Engineer: The target is the uncharacterized protein YacC from Escherichia coli O6:H1.

Target sequence: YALSESEAEDMADLTAVFVFLKNDCGYQNLPNGQIRRALVFFAQQNQWDLSNYDTFDMKALGEDSYRDLSGIGIPVAKKCKALARDSLSLLAYVK

Starting antibody Fv: VH: QVELVQSGAEVKKPGESLKISCKGSGYFIDLEKMGWVRQAPGKGLEWMGEIFFSLSHTEYSPSFQGQVTISADKSISTAYLQWSSLKASDTAMYYCARPRLLRRFMRYWGQGTLVTVSS VL: DIALTQPASVSGSPGQSITISCTGTSSDIGDDLDVSWYQQHPGKAPKLMIYEDSKRPSGVSNRFSGSKSGNTASLTISGLQAEDEADYYCSSYNYDKKLWVFGGGTKLTVL

Here is the predicted structure of the unmutated complex.
Amino acid sequence: YALSESEAEDMADLTAVFVFLKNDCGYQNLPNGQIRRALVFFAQQNQWDLSNYDTFDMKALGEDSYRDLSGIGIPVAKKCKALARDSLSLLAYVK
Amino acid sequence: QVELVQSGAEVKKPGESLKISCKGSGYFIDLEKMGWVRQAPGKGLEWMGEIFFSLSHTEYSPSFQGQVTISADKSISTAYLQWSSLKASDTAMYYCARPRLLRRFMRYWGQGTLVTVSS
Amino acid sequence: DIALTQPASVSGSPGQSITISCTGTSSDIGDDLDVSWYQQHPGKAPKLMIYEDSKRPSGVSNRFSGSKSGNTASLTISGLQAEDEADYYCSSYNYDKKLWVFGGGTKLTVL
């Protein structure tokens, strides 16, 4: 099995969170490689078939996807605190 | 796979309060949304609102704004729908469903909670 | 309230093809908006049949197909079977209003 479009969309949603942290929350030093590895680790924990993973540009998909996240009507500082709290620990698995 | 399990059927009188629940499993709920959909007897589906767990942010349909409260306890992967004072017109089936953050469809649905409000 | 218009009912005989339409404004169902379709049997939760206008989830028969042209989406069921008798709803997300909209539903009867 190859990674389904729905599974790629799940990874793109998580990528949007990391892109938001990087672009809007002061995490400019997050390496794109670490983000990619975190997404792969997440997919592996869900037992997704990653045989076609390299056919997806996860950074571009994440940037295309984060517009809705940016448009949620709460202060950016609140988004940054909550999303960092809930997502940055995933990066610790992939250093 | 992902399961959404709702609390059981309720029979209530007008003026009573009620809180029903939807528990998710098998996914990373903190970075996801949970929506609520009403279906009155013999009628169609109506979106009520949704919550983004990580942000504690709720969007309501204008038709339901101020009439219900959507909340969550992310430590137990559970969303809630709550009325402070039920009306007979609240008699309906209530479904939870999981919309995607940036994809506009609902792949997973709870089994429904029937709420009956009658004197 | 109901932003998307569907026929109230459609019918067909086993083996036939039928099409259910879903029409709205450009802000509810236009070219840049994704349509999903849901099947609901009596007493059961809705089931996703089509997403992003034309895509089928895993486990949904290829007898079900979706399309969209302008402000009208279509669900087509080929090789109609008795088990297809159900209610069908279209849905999309209105970005301007920040809410989901559903069609009024279509009852499919298999003769």

Analyst: The structures are models, so every effect on binding is a prediction rather than a measurement.

Engineer: Numbering each chain sequentially, does leucine in place of heavy Lys33 hurt binding?

Analyst: This CDR-H1 lysine has no stable target contact, and predicted binding is essentially unchanged. Leucine finds no partner either, so lysine stays.

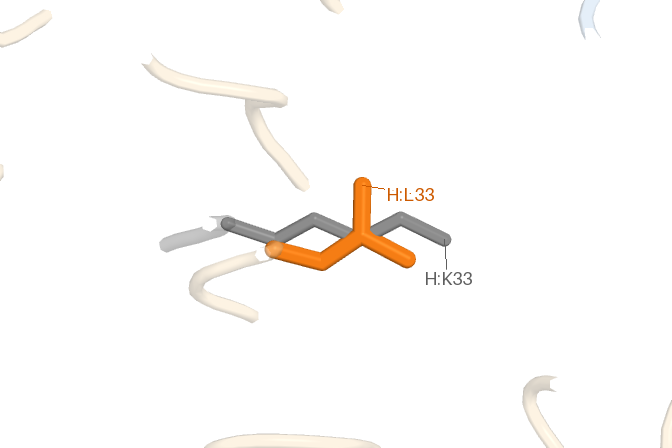
Leucine in place of heavy Lys33, with old side chains gray, new ones orange and target residues blue, though none is near enough to appear here. Only one of the repeated predictions is pictured each time, with dashes for its possible hydrogen bonds; the description keeps to bonds found in a majority of the models.

Engineer: With tyrosine, glycine and glutamate in place of heavy Phe52, Arg100 and Leu102, how does the variant compare?

Analyst: Heavy Phe52 touches target Leu69, Ile72 and Leu83; heavy Arg100 bonds with target Ser6 and Asp10; heavy Leu102 meets target Ser65 and Asp68. Predicted binding is worse. No reliable pose emerges, so contacts cannot explain why.

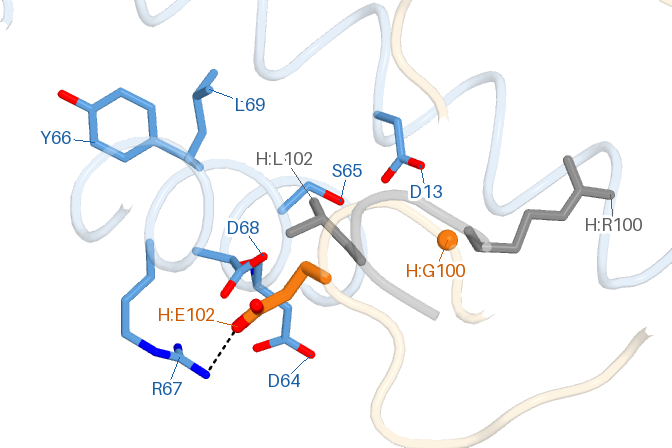
Glutamate and glycine in place of heavy Leu102 and Arg100, with target Asp13, Ser65 and Asp68.

Engineer: Would methionine, arginine and lysine in place of heavy Leu55, Leu102 and Arg103 be a step backward?

Analyst: Heavy Leu55 rests against target Ile72, Ile74, Lys79 and Leu83, heavy Leu102 against Ser65 and Asp68, and heavy Arg103 bonds with target Glu9 and Ser65. The prediction is more like standing still. In a shifted pose, methionine keeps much of its patch and the new arginine pairs with target Asp64 and Asp68, but lysine loses the Glu9 salt bridge. Gains and losses may cancel.

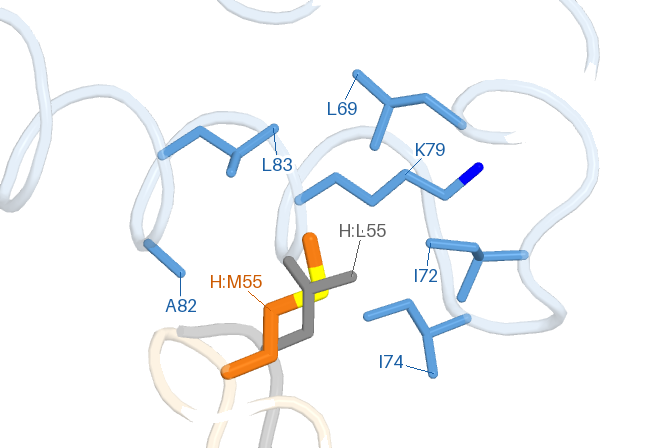
Methionine in place of heavy Leu55, with target Ile74, Lys79, Ala82 and Leu83.

Engineer: Do tyrosine, histidine and serine in place of heavy Phe52, Arg100 and Leu102 hurt?

Analyst: The originals meet the target around Ile72, Asp10 and Ser65, respectively. The mutations are predicted to help, making this the current lead. Histidine hydrogen-bonds to target Ser6, Glu9 and Asp10, serine hydrogen-bonds to target Ser65, and tyrosine retains Ile72. Compact polar groups may suit these polar helices, though no single mutation can take the credit.

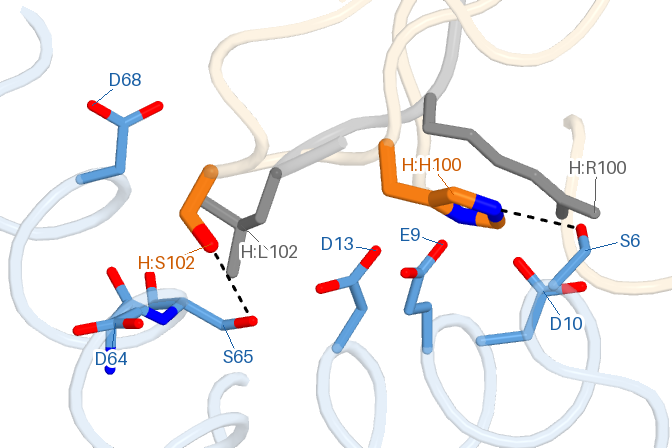
Serine and histidine in place of heavy Leu102 and Arg100, with target Ser6, Glu9, Asp10 and Ser65.

Engineer: How does binding compare with lysine in place of heavy Phe28, histidine in place of heavy Glu32 and arginine in place of light Tyr51?

Analyst: The phenylalanine touches target Asp10, Leu14 and Phe42, the glutamate sits near target Asp10 and Asp13, and the tyrosine grazes target Glu5. Modelled binding is worse than the current lead's. The pose shifts, lysine leaves Leu14 for target Asn46 and Trp48, and the other replacements hold no contact. Lost hydrogen bonds from heavy His100 might contribute.

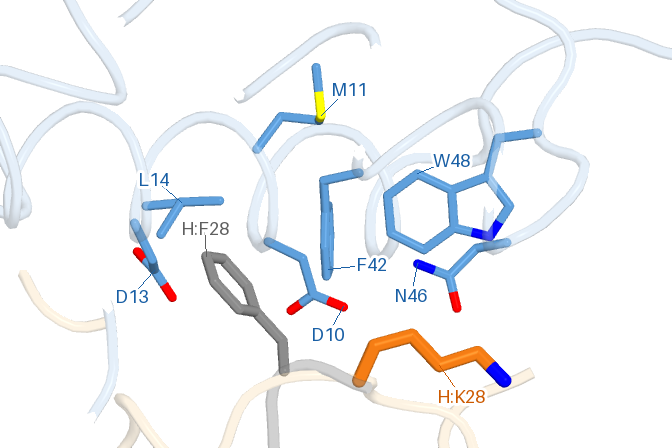
Lysine in place of heavy Phe28, with target Asp10, Phe42, Asn46 and Trp48.

Engineer: Would glycine, proline and glutamate in place of heavy His100, Leu101 and Ser102 be a step backward?

Analyst: Histidine and serine supply those CDR-H3 hydrogen bonds, while leucine touches target Asp13 and Leu69. Yes, predicted binding worsens. Glycine only brushes target Glu9, and proline loses a backbone bond to Asp13. Glutamate pairs with target Arg67 but lies beside Asp68. Lost bonds and charge repulsion are plausible causes.

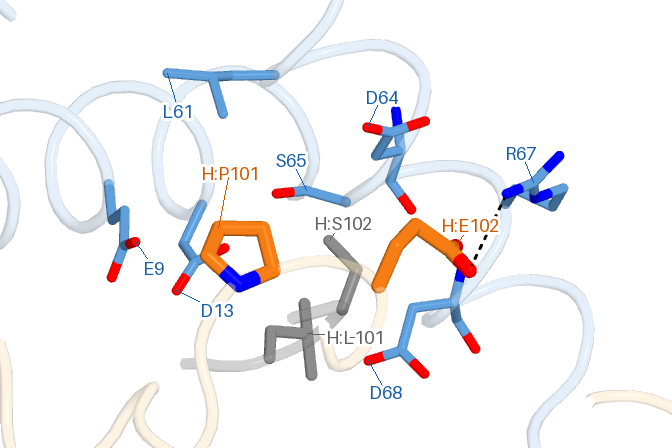
Glutamate and proline in place of heavy Ser102 and Leu101, with target Glu9, Ser65, Arg67 and Asp68.

Engineer: Does aspartate in place of heavy Leu55 hurt?

Analyst: This CDR-H2 leucine lies among target Ile72, Ile74, Lys79 and Leu83. Yes, predicted binding suffers greatly. There is no dependable pose, but burying a charge in that largely hydrophobic patch is probably costly, whereas nonpolar methionine is tolerated in the earlier combination.

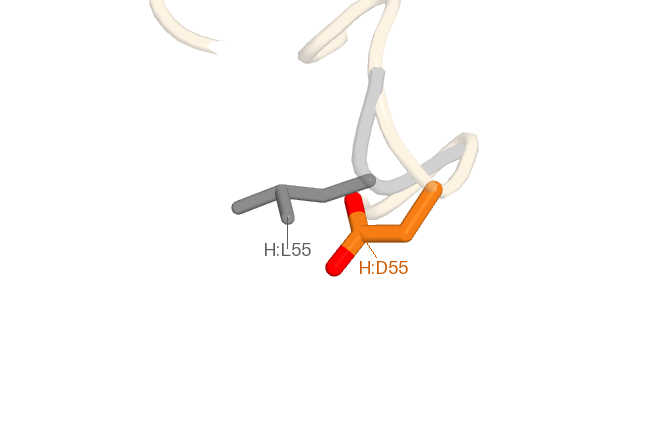
Aspartate in place of heavy Leu55, with the old binder overlaid on the new pose and no target residue near enough to draw.

Engineer: With lysine in place of heavy Asp30, how does the variant compare?

Analyst: The aspartate only grazes target Asp86. The variant is expected to bind comparably. Lysine reaches target Phe42 and Trp48, apparently without net benefit, so the current lead stands.

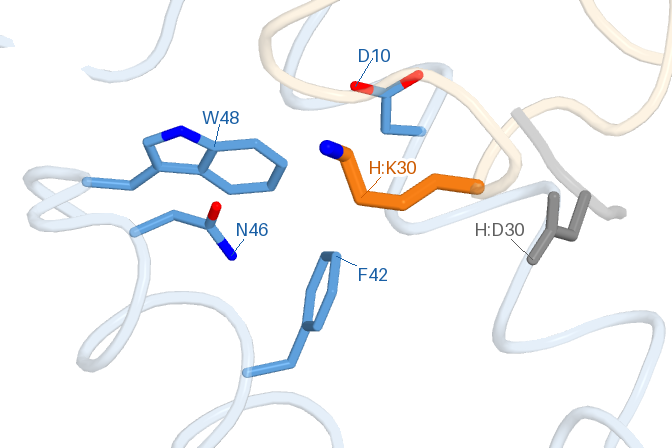
Lysine in place of heavy Asp30, with target Phe42 and Trp48 and the old binder overlaid on the new pose.

Engineer: Would leucine in place of heavy Phe28 be a step backward?

Analyst: The ring lies against target Asp10, Leu14 and Phe42. No, predicted binding holds about level. Leucine touches the same residues, suggesting that an aromatic ring is unnecessary.

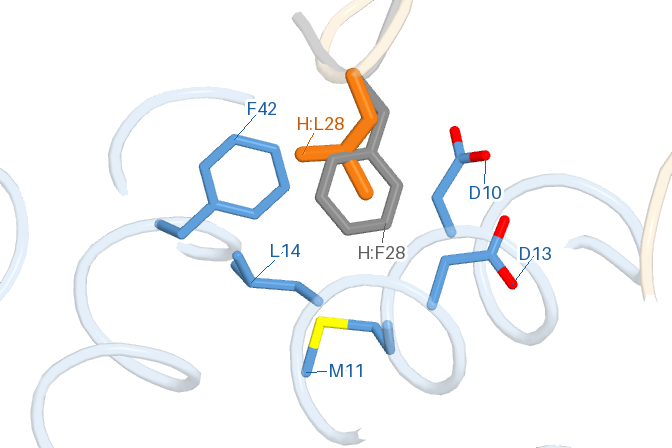
Leucine in place of heavy Phe28, with target Asp10, Leu14 and Phe42.

Engineer: Does glycine in place of heavy Phe28 hurt?

Analyst: The current lead still has phenylalanine on that patch. No, computed binding is essentially unchanged. Glycine makes only glancing contacts, while heavy Ile29 reaches target Leu14, perhaps compensating. Phenylalanine stays.

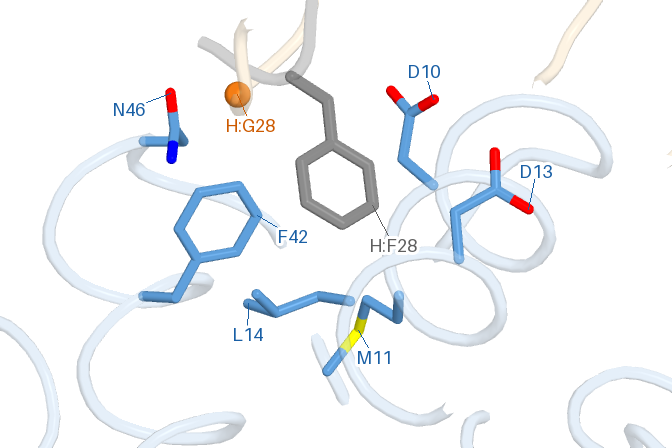
Glycine in place of heavy Phe28, with target Asp10, Leu14, Phe42 and Asn46.

Engineer: How does tyrosine in place of heavy His100 compare with the current lead?

Analyst: Histidine hydrogen-bonds to target Ser6, Glu9 and Asp10. The variant is predicted to bind worse. Tyrosine keeps the Ser6 bond but bonds to neither acid, so its longer ring may put the donor in a less useful place.

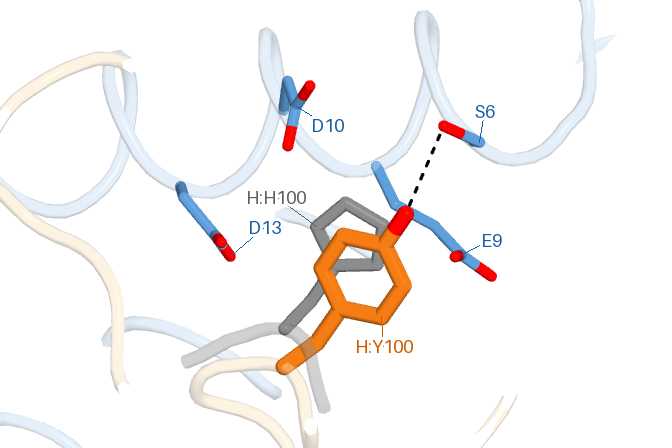
Tyrosine in place of heavy His100, with target Ser6, Glu9, Asp10 and Asp13.

Engineer: Would phenylalanine in place of heavy Tyr52, threonine in place of heavy Tyr108 and leucine in place of light Lys98 be a step backward?

Analyst: The originals touch target Ile72, Ser6 and, faintly, Gly71, respectively. Yes, modelled binding worsens. The pose is different: phenylalanine meets target Arg85 and Asp86, leucine meets target Lys81 and Arg85, and threonine has no lasting contact. The rearrangement prevents blaming any one mutation.

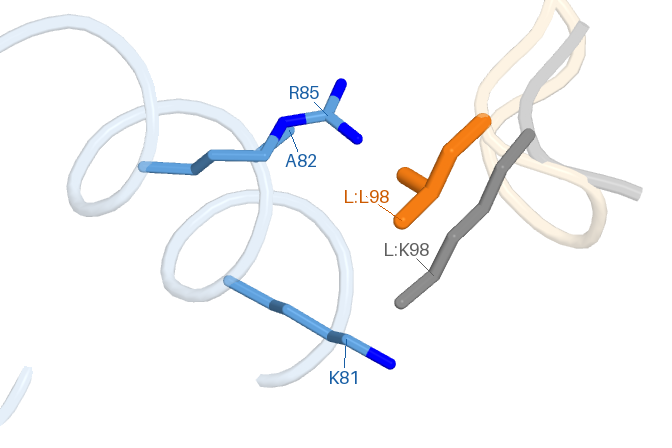
Leucine in place of light Lys98, with target Lys81, Ala82 and Arg85 and the old binder overlaid on the new pose.

Engineer: Do asparagines in place of heavy Phe28 and Lys33, plus tyrosine in place of heavy Ser102, hurt?

Analyst: The phenylalanine touches the patch around target Phe42, the lysine has no steady partner, and the serine sits against target Asp64, Ser65 and Asp68. Yes, predicted binding falls sharply. Tyrosine might crowd the serine's site, but without a trustworthy pose that is conjecture.

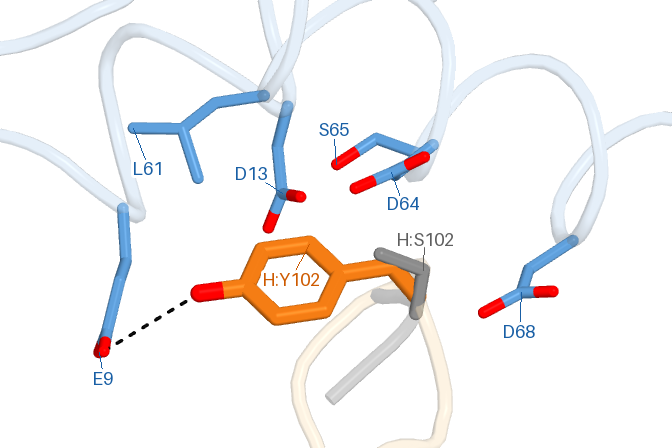
Tyrosine in place of heavy Ser102, with target Asp64, Ser65 and Asp68.

Engineer: With phenylalanine in place of heavy Leu31, how does binding compare?

Analyst: This CDR-H1 leucine just brushes target Leu14. The variant is predicted to bind better and becomes the current lead. Phenylalanine nestles against target Leu14, Val17, Leu83, Asp86 and Ser87, and heavy Tyr52 gains target Leu69. The larger ring probably fills a mostly hydrophobic space between helices that leucine scarcely reaches.

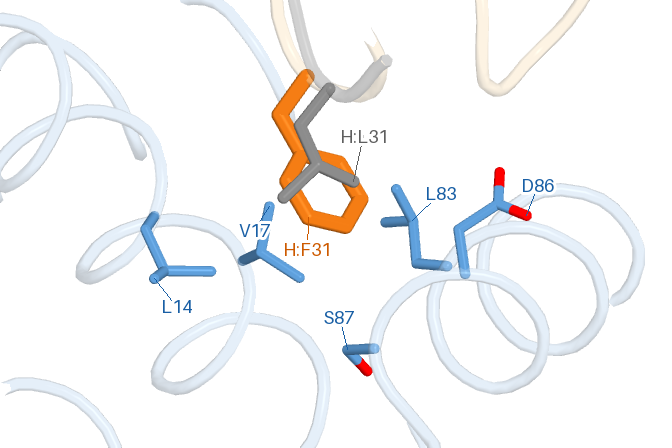
Phenylalanine in place of heavy Leu31, with target Leu14, Val17, Leu83, Asp86 and Ser87.

Engineer: Would lysine in place of heavy Glu32 be a step backward?

Analyst: The glutamate lies close to target Asp10 and Asp13. No, it is a predicted step forward, and this becomes the current lead. Lysine forms salt bridges with both and leans on target Glu9, probably turning repulsion into attraction. Nearby pairings change too: target Asp68 gains heavy Lys33 and loses heavy Arg104.

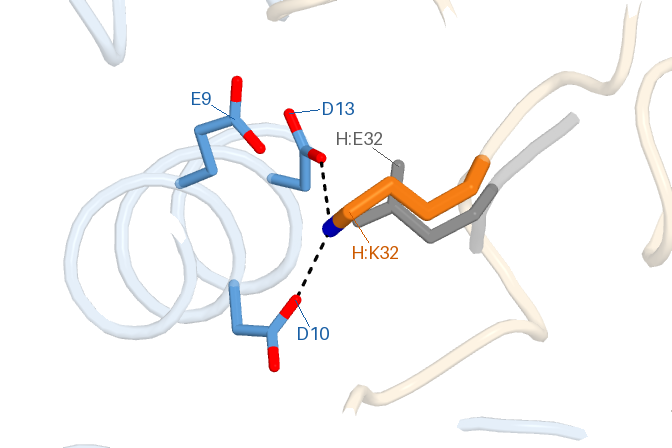
Lysine in place of heavy Glu32, with target Glu9, Asp10 and Asp13.

Engineer: Does valine in place of light Ile29 hurt?

Analyst: This CDR-L1 isoleucine has no consistent target contact. No, predicted binding is essentially unchanged. Valine has none either, which likely explains it, and isoleucine stays.

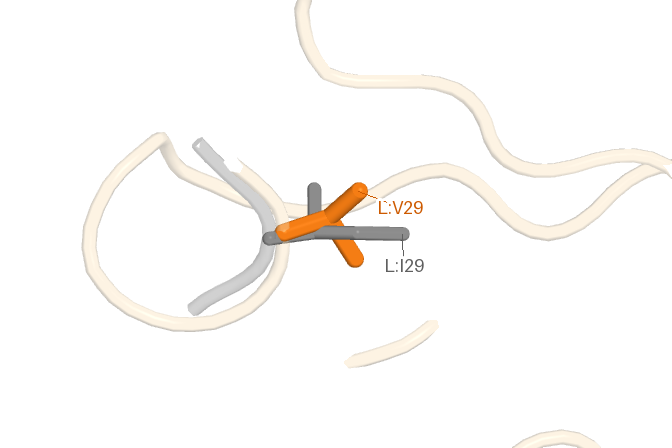
Valine in place of light Ile29, with no target residue near enough to draw.

Engineer: Which design is best overall?

Analyst: The one carrying heavy Phe31, Lys32, Tyr52, His100 and Ser102, with the light chain unchanged. Its predicted binding is far better than the starting design's, with moderate confidence in the modelled interface.

Final sequence: VH: QVELVQSGAEVKKPGESLKISCKGSGYFIDFKKMGWVRQAPGKGLEWMGEIYFSLSHTEYSPSFQGQVTISADKSISTAYLQWSSLKASDTAMYYCARPHLSRRFMRYWGQGTLVTVSS VL: DIALTQPASVSGSPGQSITISCTGTSSDIGDDLDVSWYQQHPGKAPKLMIYEDSKRPSGVSNRFSGSKSGNTASLTISGLQAEDEADYYCSSYNYDKKLWVFGGGTKLTVL

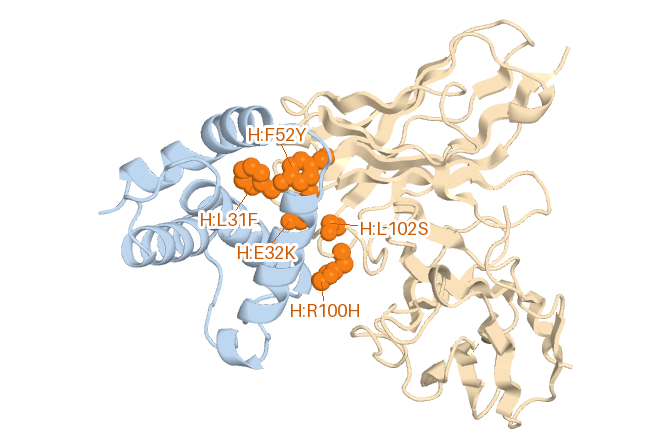
The whole final complex, with the target pale blue, the binder pale orange and side chains that differ from the start as orange spheres.

Engineer: What does this target want from a binder?

Analyst: The predictions favor hydrophobic packing from the heavy chain: a large ring at position 31 against target Leu14, Val17 and Leu83, and a nonpolar side chain at heavy 55 against target Ile72 and Ile74, flanked by heavy Tyr52 and His57.

They also favor positive charge facing the acidic helices, especially lysine at heavy 32 beside target Asp10 and Asp13. Heavy Lys33 and the CDR-H3 arginines pair with target Glu5, Glu9, Asp64 and Asp68. Histidine at heavy 100 and serine at heavy 102 are favored as part of a combination, though neither keeps a steady contact in the final model. Heavy 28 tolerates leucine or glycine.

The predictions argue against acids at heavy 32 or 55 and against tyrosine at heavy 100. Glycine at heavy 100 with glutamate at heavy 102 also looks best avoided, although that pair only appears alongside other mutations.